Redesigning a nanobody against a Bacillus sigma subunit

The target is RNA polymerase subunit sigma from Bacillus, or possibly one domain of it: MGSATNRPDQHRKYEADYKLNDSEGVRSLLRDYHKLCHSRINGDYAASDILLDLEDAIDAAMLTALQKRALTLIYIEDLTQREAADEMGIERSVVSKHVTAAVNKIAEIYAYWADRGEGYCVN

The starting nanobody, numbered sequentially rather than by an antibody scheme: QLQLVESGGGLVQAGGSLRLSCTASGSPEAMGWFRQGPGKEREFVAVILWVSGKTYYVDSVKGRFTISRDNAKNTLYLQMNSLKSEDTAVYYCAAVEDVWKRLGYWGKGTRVTVSS

Folding the sequences together gives this model.
């Protein structure tokens, strides 16, 4: 999928750190989102490539509005689940279910891409 | 709701200060400032997240520029202190409705000229 999958080794330096066909790998990437954004601003092509592929994966995952909102509040805004629940007007457990569903859908996209050789590749 | 209106640009001596403003319609997920100097590509300056108020800056402006917002006025500010000639640029307000897609909207820009 992403044009960066066939780039030199420096563009693959994060792929072994994140097992993106797995939900815990996706969560790890999302927790590092702001660090990766800072690296991208400083010219790190691998950070730019992994963030671009994440954007593509989220788009392909077809998240519901609530799933995307929960993901944003938790991983971009760095809110606690209680704070995100208050912001969304729902229960904390419902926020957790939305985040889990979103992460699983994203991991499924990366798994699909890996099977076809289109996304991030594990060496 | 996608309109962004900047103001506050002008001519200022090196070491001086300017405050840029940008009024947005709607409720973006993030707003920020970019700039484009003569003969250069547009570069990121600063961003503020609309719910938490978290801010991020390019390293070259840290300690000199401060991004802030006034939610009641739906207005973004950039306070620029200790201005240098390399800060000369057209400054663009930008807004993002969906941080994951990075689809953004831009204002027309406001020119900042720093004379020595």
């Amino acid at each position: 999928m992403g044009s960066a999958t066939n780039r030199p080794d420096q563009h693959r330096k994060y792929e072994a750190d994140y097992k993106l066909n797995d939900s815990e790998g996706v969560r790890s990437l999302l927790r590092d989102y702001h660090k990766l954004c800072h690296s991208r601003i400083n010219g790190d092509y691998a950070a730019s490539d992994i963030l671009l592929d994440l954007e593509d994966a989220i788009d392909a995952a077809m998240l519901t509005a609530l799933q995307k909102r929960a993901l944003t509040l938790i991983y971009i805004e760095d809110l606690t689940q209680r704070e995100a629940a208050d912001e969304m007007g729902i229960e904390r457990s419902v926020v957790s279910k939305h985040v889990t569903a979103a992460v699983n859908k994203i991991a499924e996209i990366y798994a699909y891409w890996a099977d076809r050789g289109e996304g991030y590749c594990v060496n | 709701q996608l309109q962004l209106v900047e103001s506050g640009g002008g001519l200022v001596q090196a070491g001086g200060s300017l405050r840029l403003s940008c009024t947005a319609s709607g409720s973006p997920e993030a707003m920020g400032w970019f700039r484009q100097g003569p003969g250069k590509e547009r570069e990121f300056v600063a961003v503020i997240l609309w719910v938490s108020g978290k801010t991020y800056y390019v390293d070259s402006v840290k300690g000199r520029f401060t991004i802030s917002r006034d939610n009641a006025k739906n207005t973004l500010y950039l306070q620029m202190n200790s201005l240098k000639s390399e800060d000369t640029a057209v400054y663009y307000c930008a807004a993002v409705e969906d941080v994951w897609k990075r689809l953004g909207y831009w204002g027309k820009g406001t020119r900042v000229t720093v004379s020595s």

Every structure and binding outcome here is a computer prediction, and none has been measured.

1. What does K54Y/W100L/R102D do? In the binder's CDR2 loop, K54 forms a salt bridge with target D78. In CDR3, R102 pairs with target E55, and W100 nestles among target L30, Y33, I58, K68, L71 and I76, hydrogen-bonding to T72. Predicted affinity falls sharply, so the starting design remains the running best. The model cannot place this candidate reliably, plausibly because it gives up salt bridges and brings an acid toward target E55.

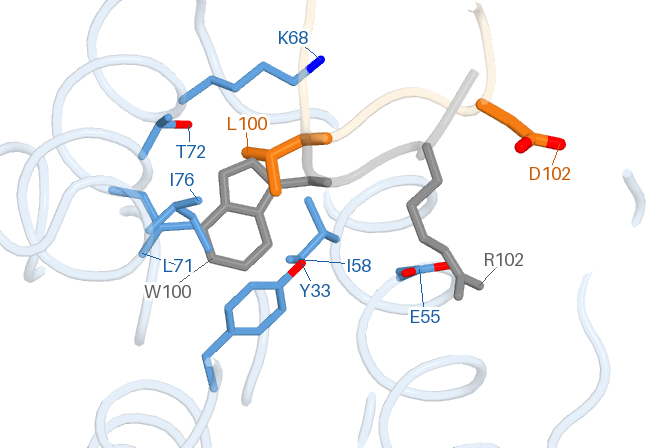
W100L and R102D near target Y33, E55, I58 and I76, with old side chains gray, new ones orange and target residues blue. Each close-up shows one of several predicted models, with close polar atoms joined by dashes; the description keeps to bonds found in a majority of the models.

2. How does W100F/K101R/R102F fare? Binder W100 occupies that largely hydrophobic patch, while K101 and R102 pair with target D59 and E55. The candidate is less likely to bind, by the model. F100 stays on the patch but loses target L30, Y33 and the T72 hydrogen bond. R101 keeps the salt bridge, and F102 finds no lasting partner. In this setting, the lost contacts seem to go uncompensated.

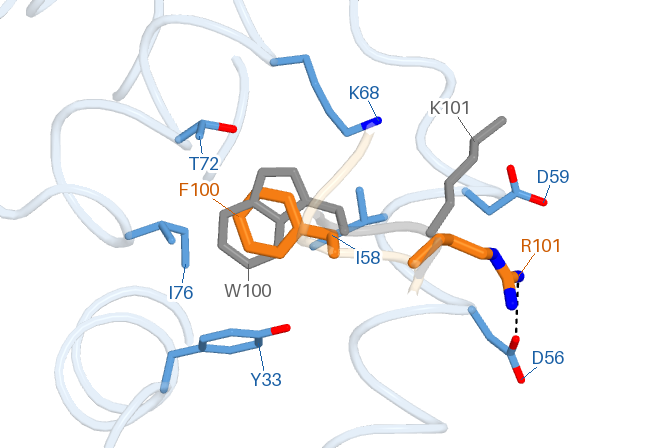
W100F and K101R beside target Y33, I58, D59 and T72.

3. What comes of K54R/D98W? Binder K54 pairs with target D78, and D98, in CDR3, with target K68. Predicted affinity falls. R54 preserves its salt bridge, whereas W98 lies against target I58 and binder W100 loses touch with K68. Giving up the charge pair at 98 is a likely cost, though neither change is tested alone.

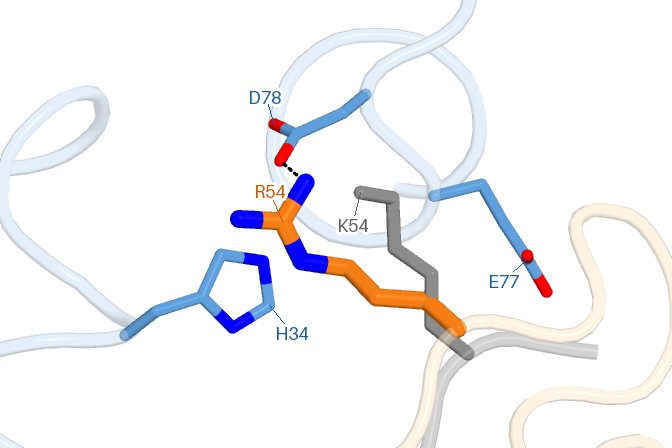
K54R with target H34, E77 and D78.

4. What about E29T/V51K/Y56H? Binder E29, in CDR1, grazes target R69, T72 and E77. V51, in CDR2, rests against target L73, E77 and E87, and nearby Y56 hydrogen-bonds to target H34. By the model, binding becomes far less likely. No dependable complex emerges, so contacts cannot explain it, but a long lysine may fit poorly in valine's place.

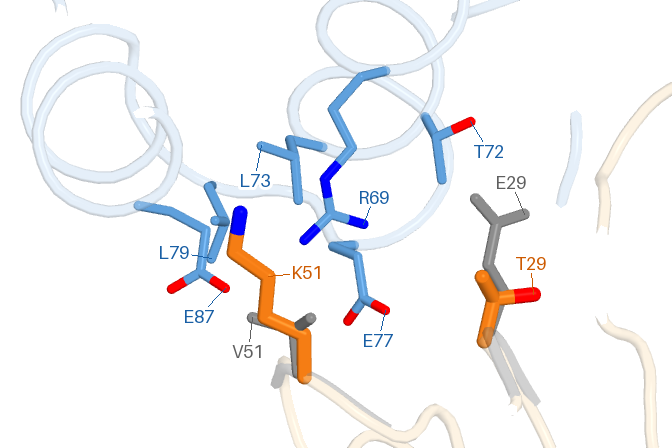
V51K and E29T laid onto the earlier design's pose, near target R69, L73, E77 and E87.

5. Where does S52G/G53R/V99I lead? Binder S52 hydrogen-bonds to target E77 through both backbone and side chain, G53 brushes the same glutamate, and V99 leans on target I76. Predicted affinity falls steeply, and the binder's position becomes uncertain. Removing the serine hydroxyl and replacing a flexible glycine could upset the CDR2 turn that holds E77.

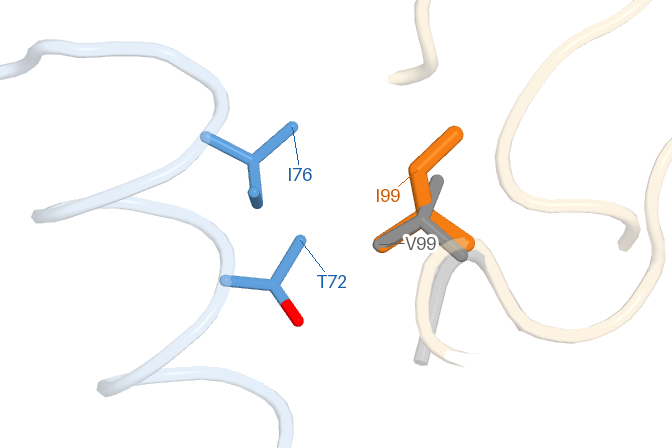
V99I next to target T72 and I76.

6. What happens with E29S/L49H/R102Q? Binder E29 lies at the interface's edge, L49 in CDR2 contacts target I76 and E77, and R102 pairs with target E55. This candidate is less likely to bind, by the model. H49 hydrogen-bonds to the backbone of target I76 but leaves E77, and Q102 meets E55 without a salt bridge. The new bond apparently does not repay the losses.

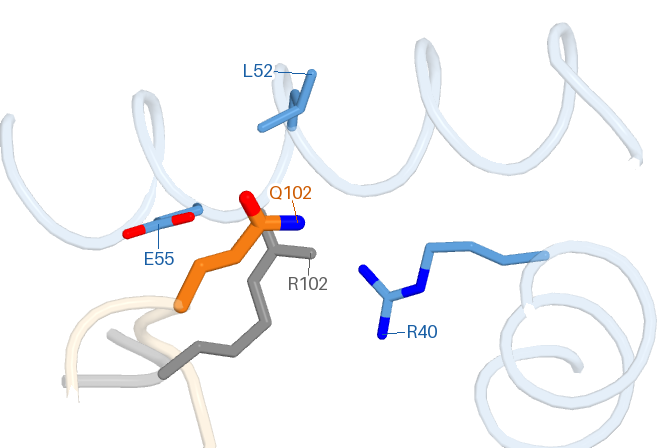
R102Q among target R40, L52 and E55.

7. How does the interface respond to V51D/V99L? Binder V51 sits against target L73, E77 and E87, and V99 against target I76. Predicted affinity falls. L99 keeps I76 and adds a backbone hydrogen bond to target Y33, but D51 only skims target R69, and binder S52 loses its backbone bond to E77. Repulsion between the aspartate and the target's glutamates probably displaces CDR2.

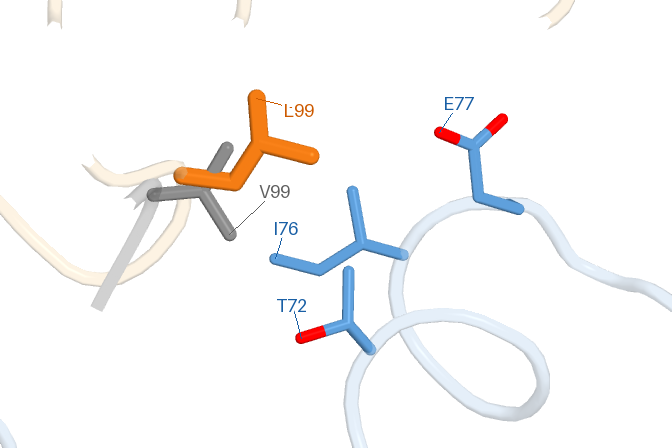
V99L alongside target T72, I76 and E77.

8. What is the effect of E29K/G53R/W100F? Binder E29 and G53 make only glancing contacts, while W100 fills the hydrophobic patch. The model rates binding much less likely and finds no convincing arrangement. Lysine near target R69 may be repelled, and G53R appears in another large drop, although its own share is unknown.

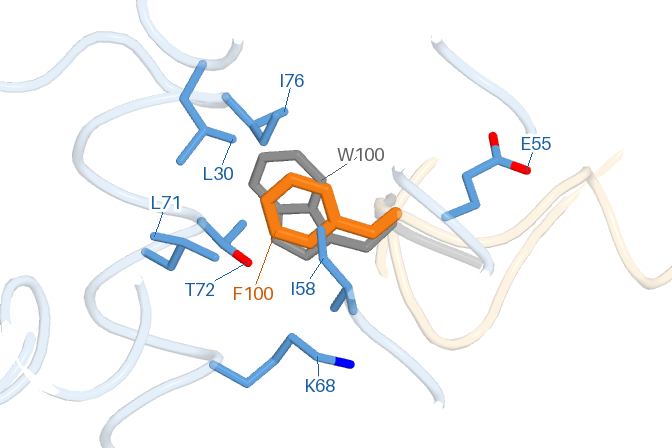
W100F surrounded by target L30, I58, K68 and I76.

9. What does L49N/Y56V bring? Binder L49 touches target I76 and E77, and Y56 lies against target H34 and hydrogen-bonds to it. A large fall in predicted affinity follows, with no trustworthy structure to inspect. Valine cannot supply tyrosine's ring or hydroxyl, and asparagine offers less nonpolar surface than leucine, so either could contribute.

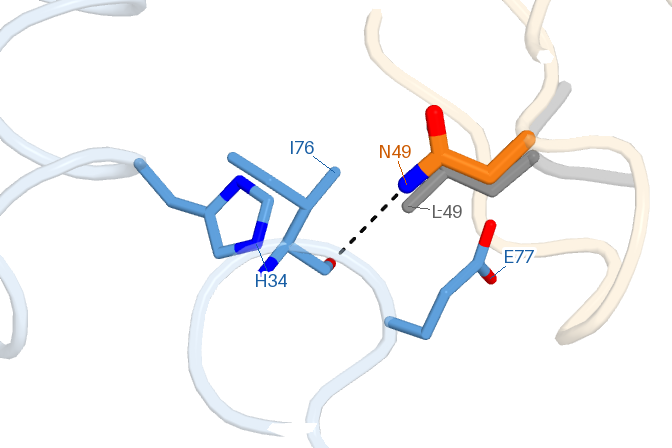
L49N near target H34, I76 and E77.

10. How does S52Y/W100Y turn out? Binder S52 hydrogen-bonds to target E77, and W100 to target T72 within the hydrophobic patch. The candidate is far less likely to bind, by the model, and its placement is unresolved. Tyrosine may be too bulky at 52, and at 100 it may push a hydroxyl into nonpolar surroundings.

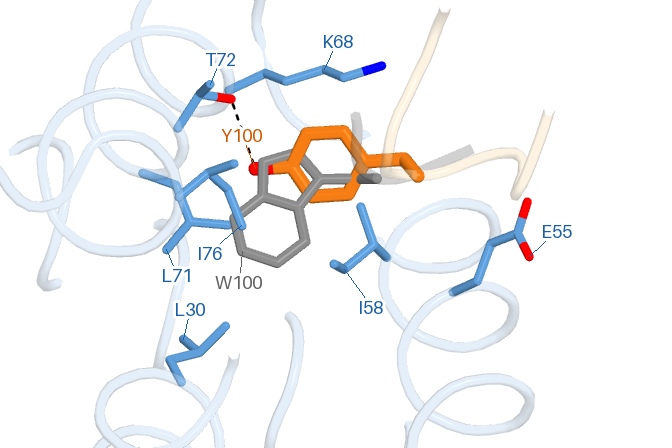
W100Y with target L30, I58, L71 and T72.

11. What follows from V99A/L103F? In CDR3, V99 contacts target I76, while L103 has no persistent target partner. Predicted affinity rises, making this the running best. A99 still reaches I76, binder W100 gains target Y75, and the binder's framework D59 hydrogen-bonds to target H38. Binder K101 and R102 also no longer crowd the positive target residues K68 and R40. The benefit looks indirect, perhaps from the loop settling differently.

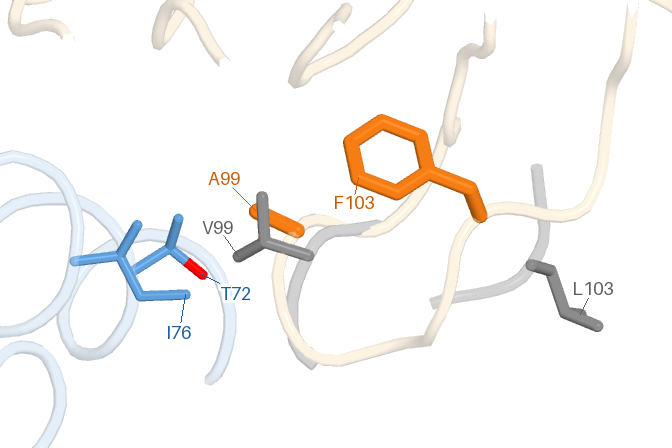
V99A and L103F with target T72 and I76.

12. What does W50V/K101R/G104D do on this background? Binder W50 lightly brushes target E77, K101 touches target E55 and pairs with target D59, and G104 makes no regular contact. Binding becomes more likely, by the model, and all three changes carry forward. R101 now forms salt bridges with both acids, while V50 and D104 add no contacts. Arginine's broad charged group is a plausible cause, though it is not isolated here.

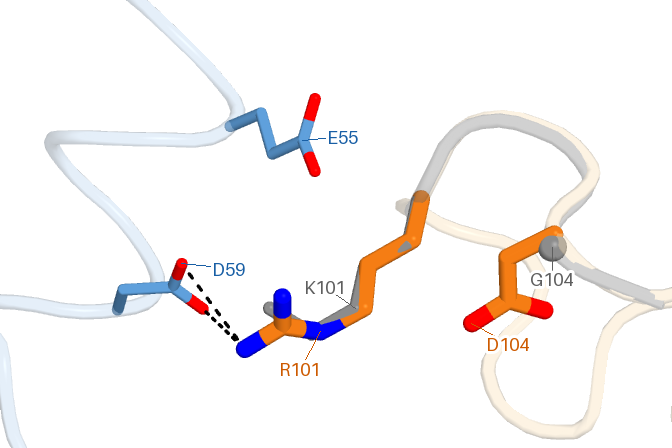
K101R and G104D with target E55 and D59.

13. What happens under S52K/A99I/W100Y? Binder S52 holds target E77, A99 meets target I76, and W100 spans the hydrophobic patch. Predicted affinity falls far below the running best, and no reliable complex is found. Lysine might seem a natural partner for E77, but the short serine's hydrogen-bond geometry may matter more. Isoleucine at 99 and tyrosine at 100 also appear in earlier large drops.

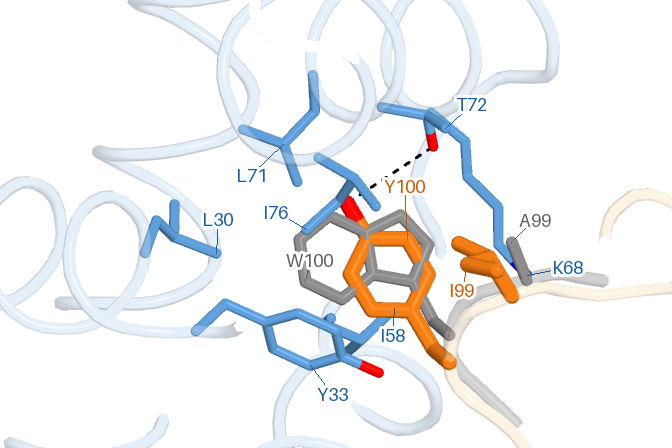
W100Y and A99I near target Y33, I58, T72 and I76.

14. How does V96A/W100F/R102F compare? Binder V96 has no consistent target contact, W100 covers the patch from target L30 to I76, and R102 now only grazes target L52 and E55. Predicted affinity rises, and the candidate becomes the running best. F100 touches target E55, I58, K68 and I76, and the backbone of F102 hydrogen-bonds to E55. Binder V51 loses contacts, but F44 gains target R40, K54 gains target H34, and S52 bonds to E77's backbone. The binder seems to reseat. Candidate 2 has the same residues at 100 to 102, so their value evidently depends on the other changes.

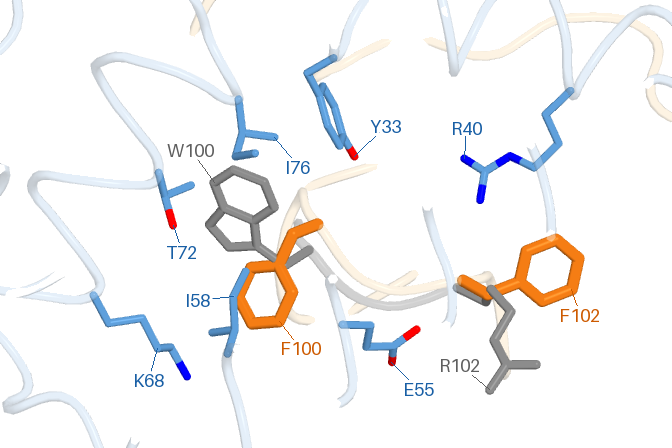
W100F and R102F among target R40, E55, I58 and I76.

15. What results from V47F/V51T/K54L? Binder V47, just before CDR2, skims target I41, V51 touches target E77, and K54 contacts target H34 and pairs with D78. Predicted affinity is about unchanged, so the running best stays. F47 settles against target C37 and I41, and T51 against target L73, E77 and E87, while L54 loses the salt bridge. Added packing may offset the missing charge pair.

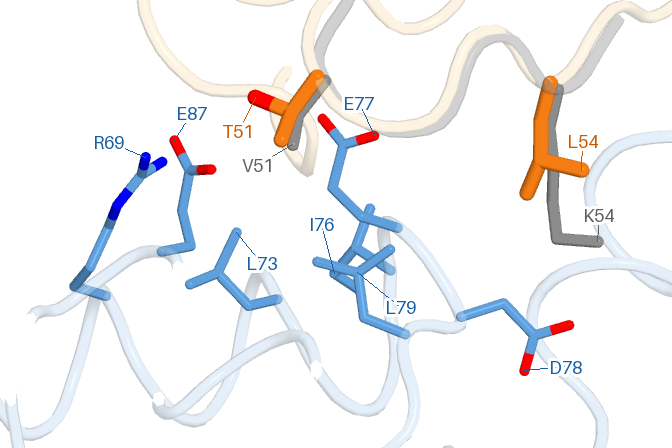
V51T and K54L beside target L73, E77, D78 and E87.

16. What about V47G/K54N/F100Q? Binder V47 is near target I41, K54 pairs with target D78, and F100 lies against target I58 and I76. By the model, this candidate is much less likely to bind, and it has no well-defined docking position. Polar glutamine probably suits the hydrophobic patch poorly, and no added packing is expected to replace the salt bridge.

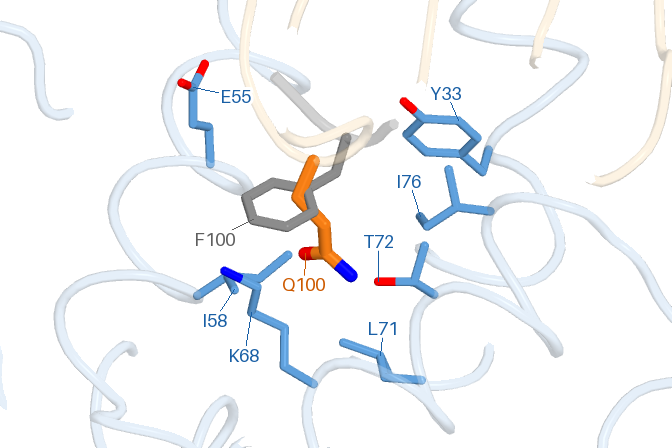
F100Q laid onto the earlier design's pose, near target E55, I58, K68 and I76.

17. Where does L49Y/Y56A/F102Y take the design? Binder L49 touches target E77, Y56 engages target H34 and C37, and F102 bonds through its backbone to target E55. Predicted affinity falls heavily. Y49 reaches target H34 and I76, and Y102 reaches target R40, but A56 has no stable contact, and framework contacts with target R40 and N42 are lost. Y56 may help hold the framework against this helix.

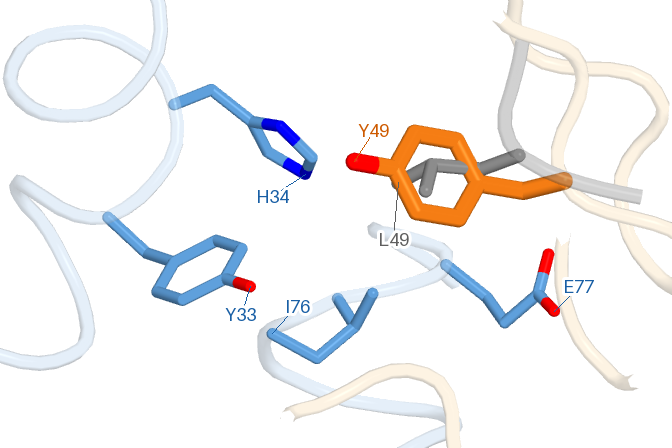
L49Y with target Y33, H34, I76 and E77.

18. What does restoring two starting residues, F100W/R101K, do? Binder F100 sits on the hydrophobic patch, and R101 bridges target E55 and D59. Binding becomes far less likely, by the model. W100 regains its broad contacts and the bond to target T72, but K101 forms no salt bridge with E55, and binder F44, K54 and Y56 lose target R40, H34 and C37, respectively. The larger ring may cost fit elsewhere, or the lost arginine may be responsible.

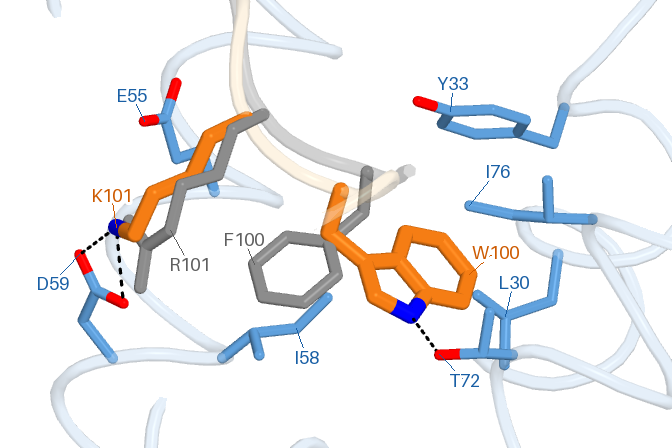
F100W and R101K near target Y33, E55, D59 and T72.

19. How does S52D/R101H/F102L fare? Binder S52 hydrogen-bonds to target E77, R101 pairs with target E55 and D59, and F102's backbone bonds to E55. Predicted affinity falls sharply, leaving no credible complex. Aspartate likely repels E77, and a mostly neutral histidine would be a poor substitute for arginine between acids.

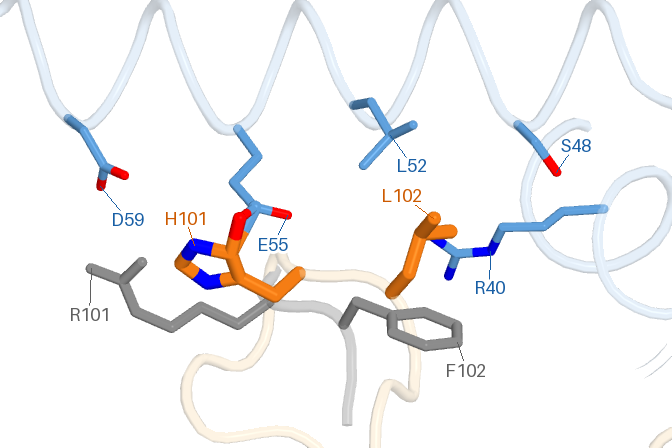
F102L and R101H with target R40, L52, E55 and D59.

The best design overall is candidate 14, which carries W50V/V96A/V99A/W100F/K101R/R102F/L103F/G104D. Its predicted affinity is far above the starting nanobody's, and its interface is modelled with confidence.

Its sequence is: QLQLVESGGGLVQAGGSLRLSCTASGSPEAMGWFRQGPGKEREFVAVILVVSGKTYYVDSVKGRFTISRDNAKNTLYLQMNSLKSEDTAVYYCAAAEDAFRFFDYWGKGTRVTVSS

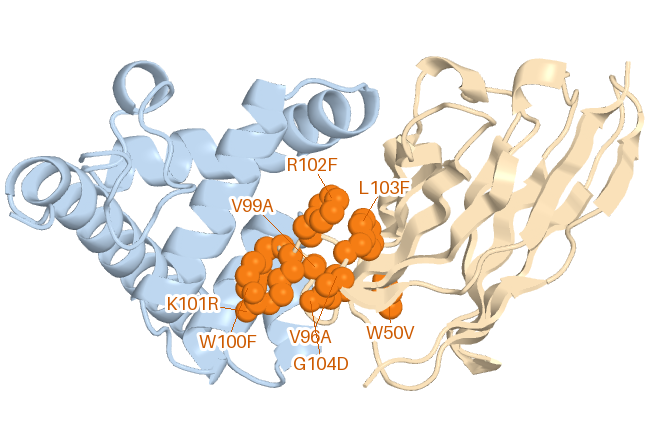
The whole final complex, with the target pale blue, the binder pale orange and side chains that differ from the start as orange spheres.

Against this target, the predictions favor a hydrophobic aromatic ring at binder position 100, resting on target I58 and I76, with complementary charges around it. Binder D98 pairs with target K68, R101 with target E55 and D59, and, from CDR1, E29 with target R69. F100 with R101 is preferred in the final loop, which also has alanines at 96 and 99 and phenylalanines at 102 and 103. These residues are best judged together, since even positions that never touch the target may influence the fit.

Around CDR2, the predictions favor a small hydrogen-bonding serine at 52 for target E77, glycine at 53, and compact, uncharged valine or threonine at 51. Binder L49 adds packing, and Y56 supplies a ring and a hydrogen bond for target H34. Binder K54 pairs with target D78, though it appears replaceable when packing improves nearby. Framework residues F44, V58 and D59 complete the interface along target R40 to N42.

The predictions disfavor candidates with charged or bulky replacements at binder positions 51 to 53, a small side chain at 56, no acid at 98, or leucine, tyrosine or glutamine at 100. Each of these changes comes alongside others, so the case against any single one remains an inference.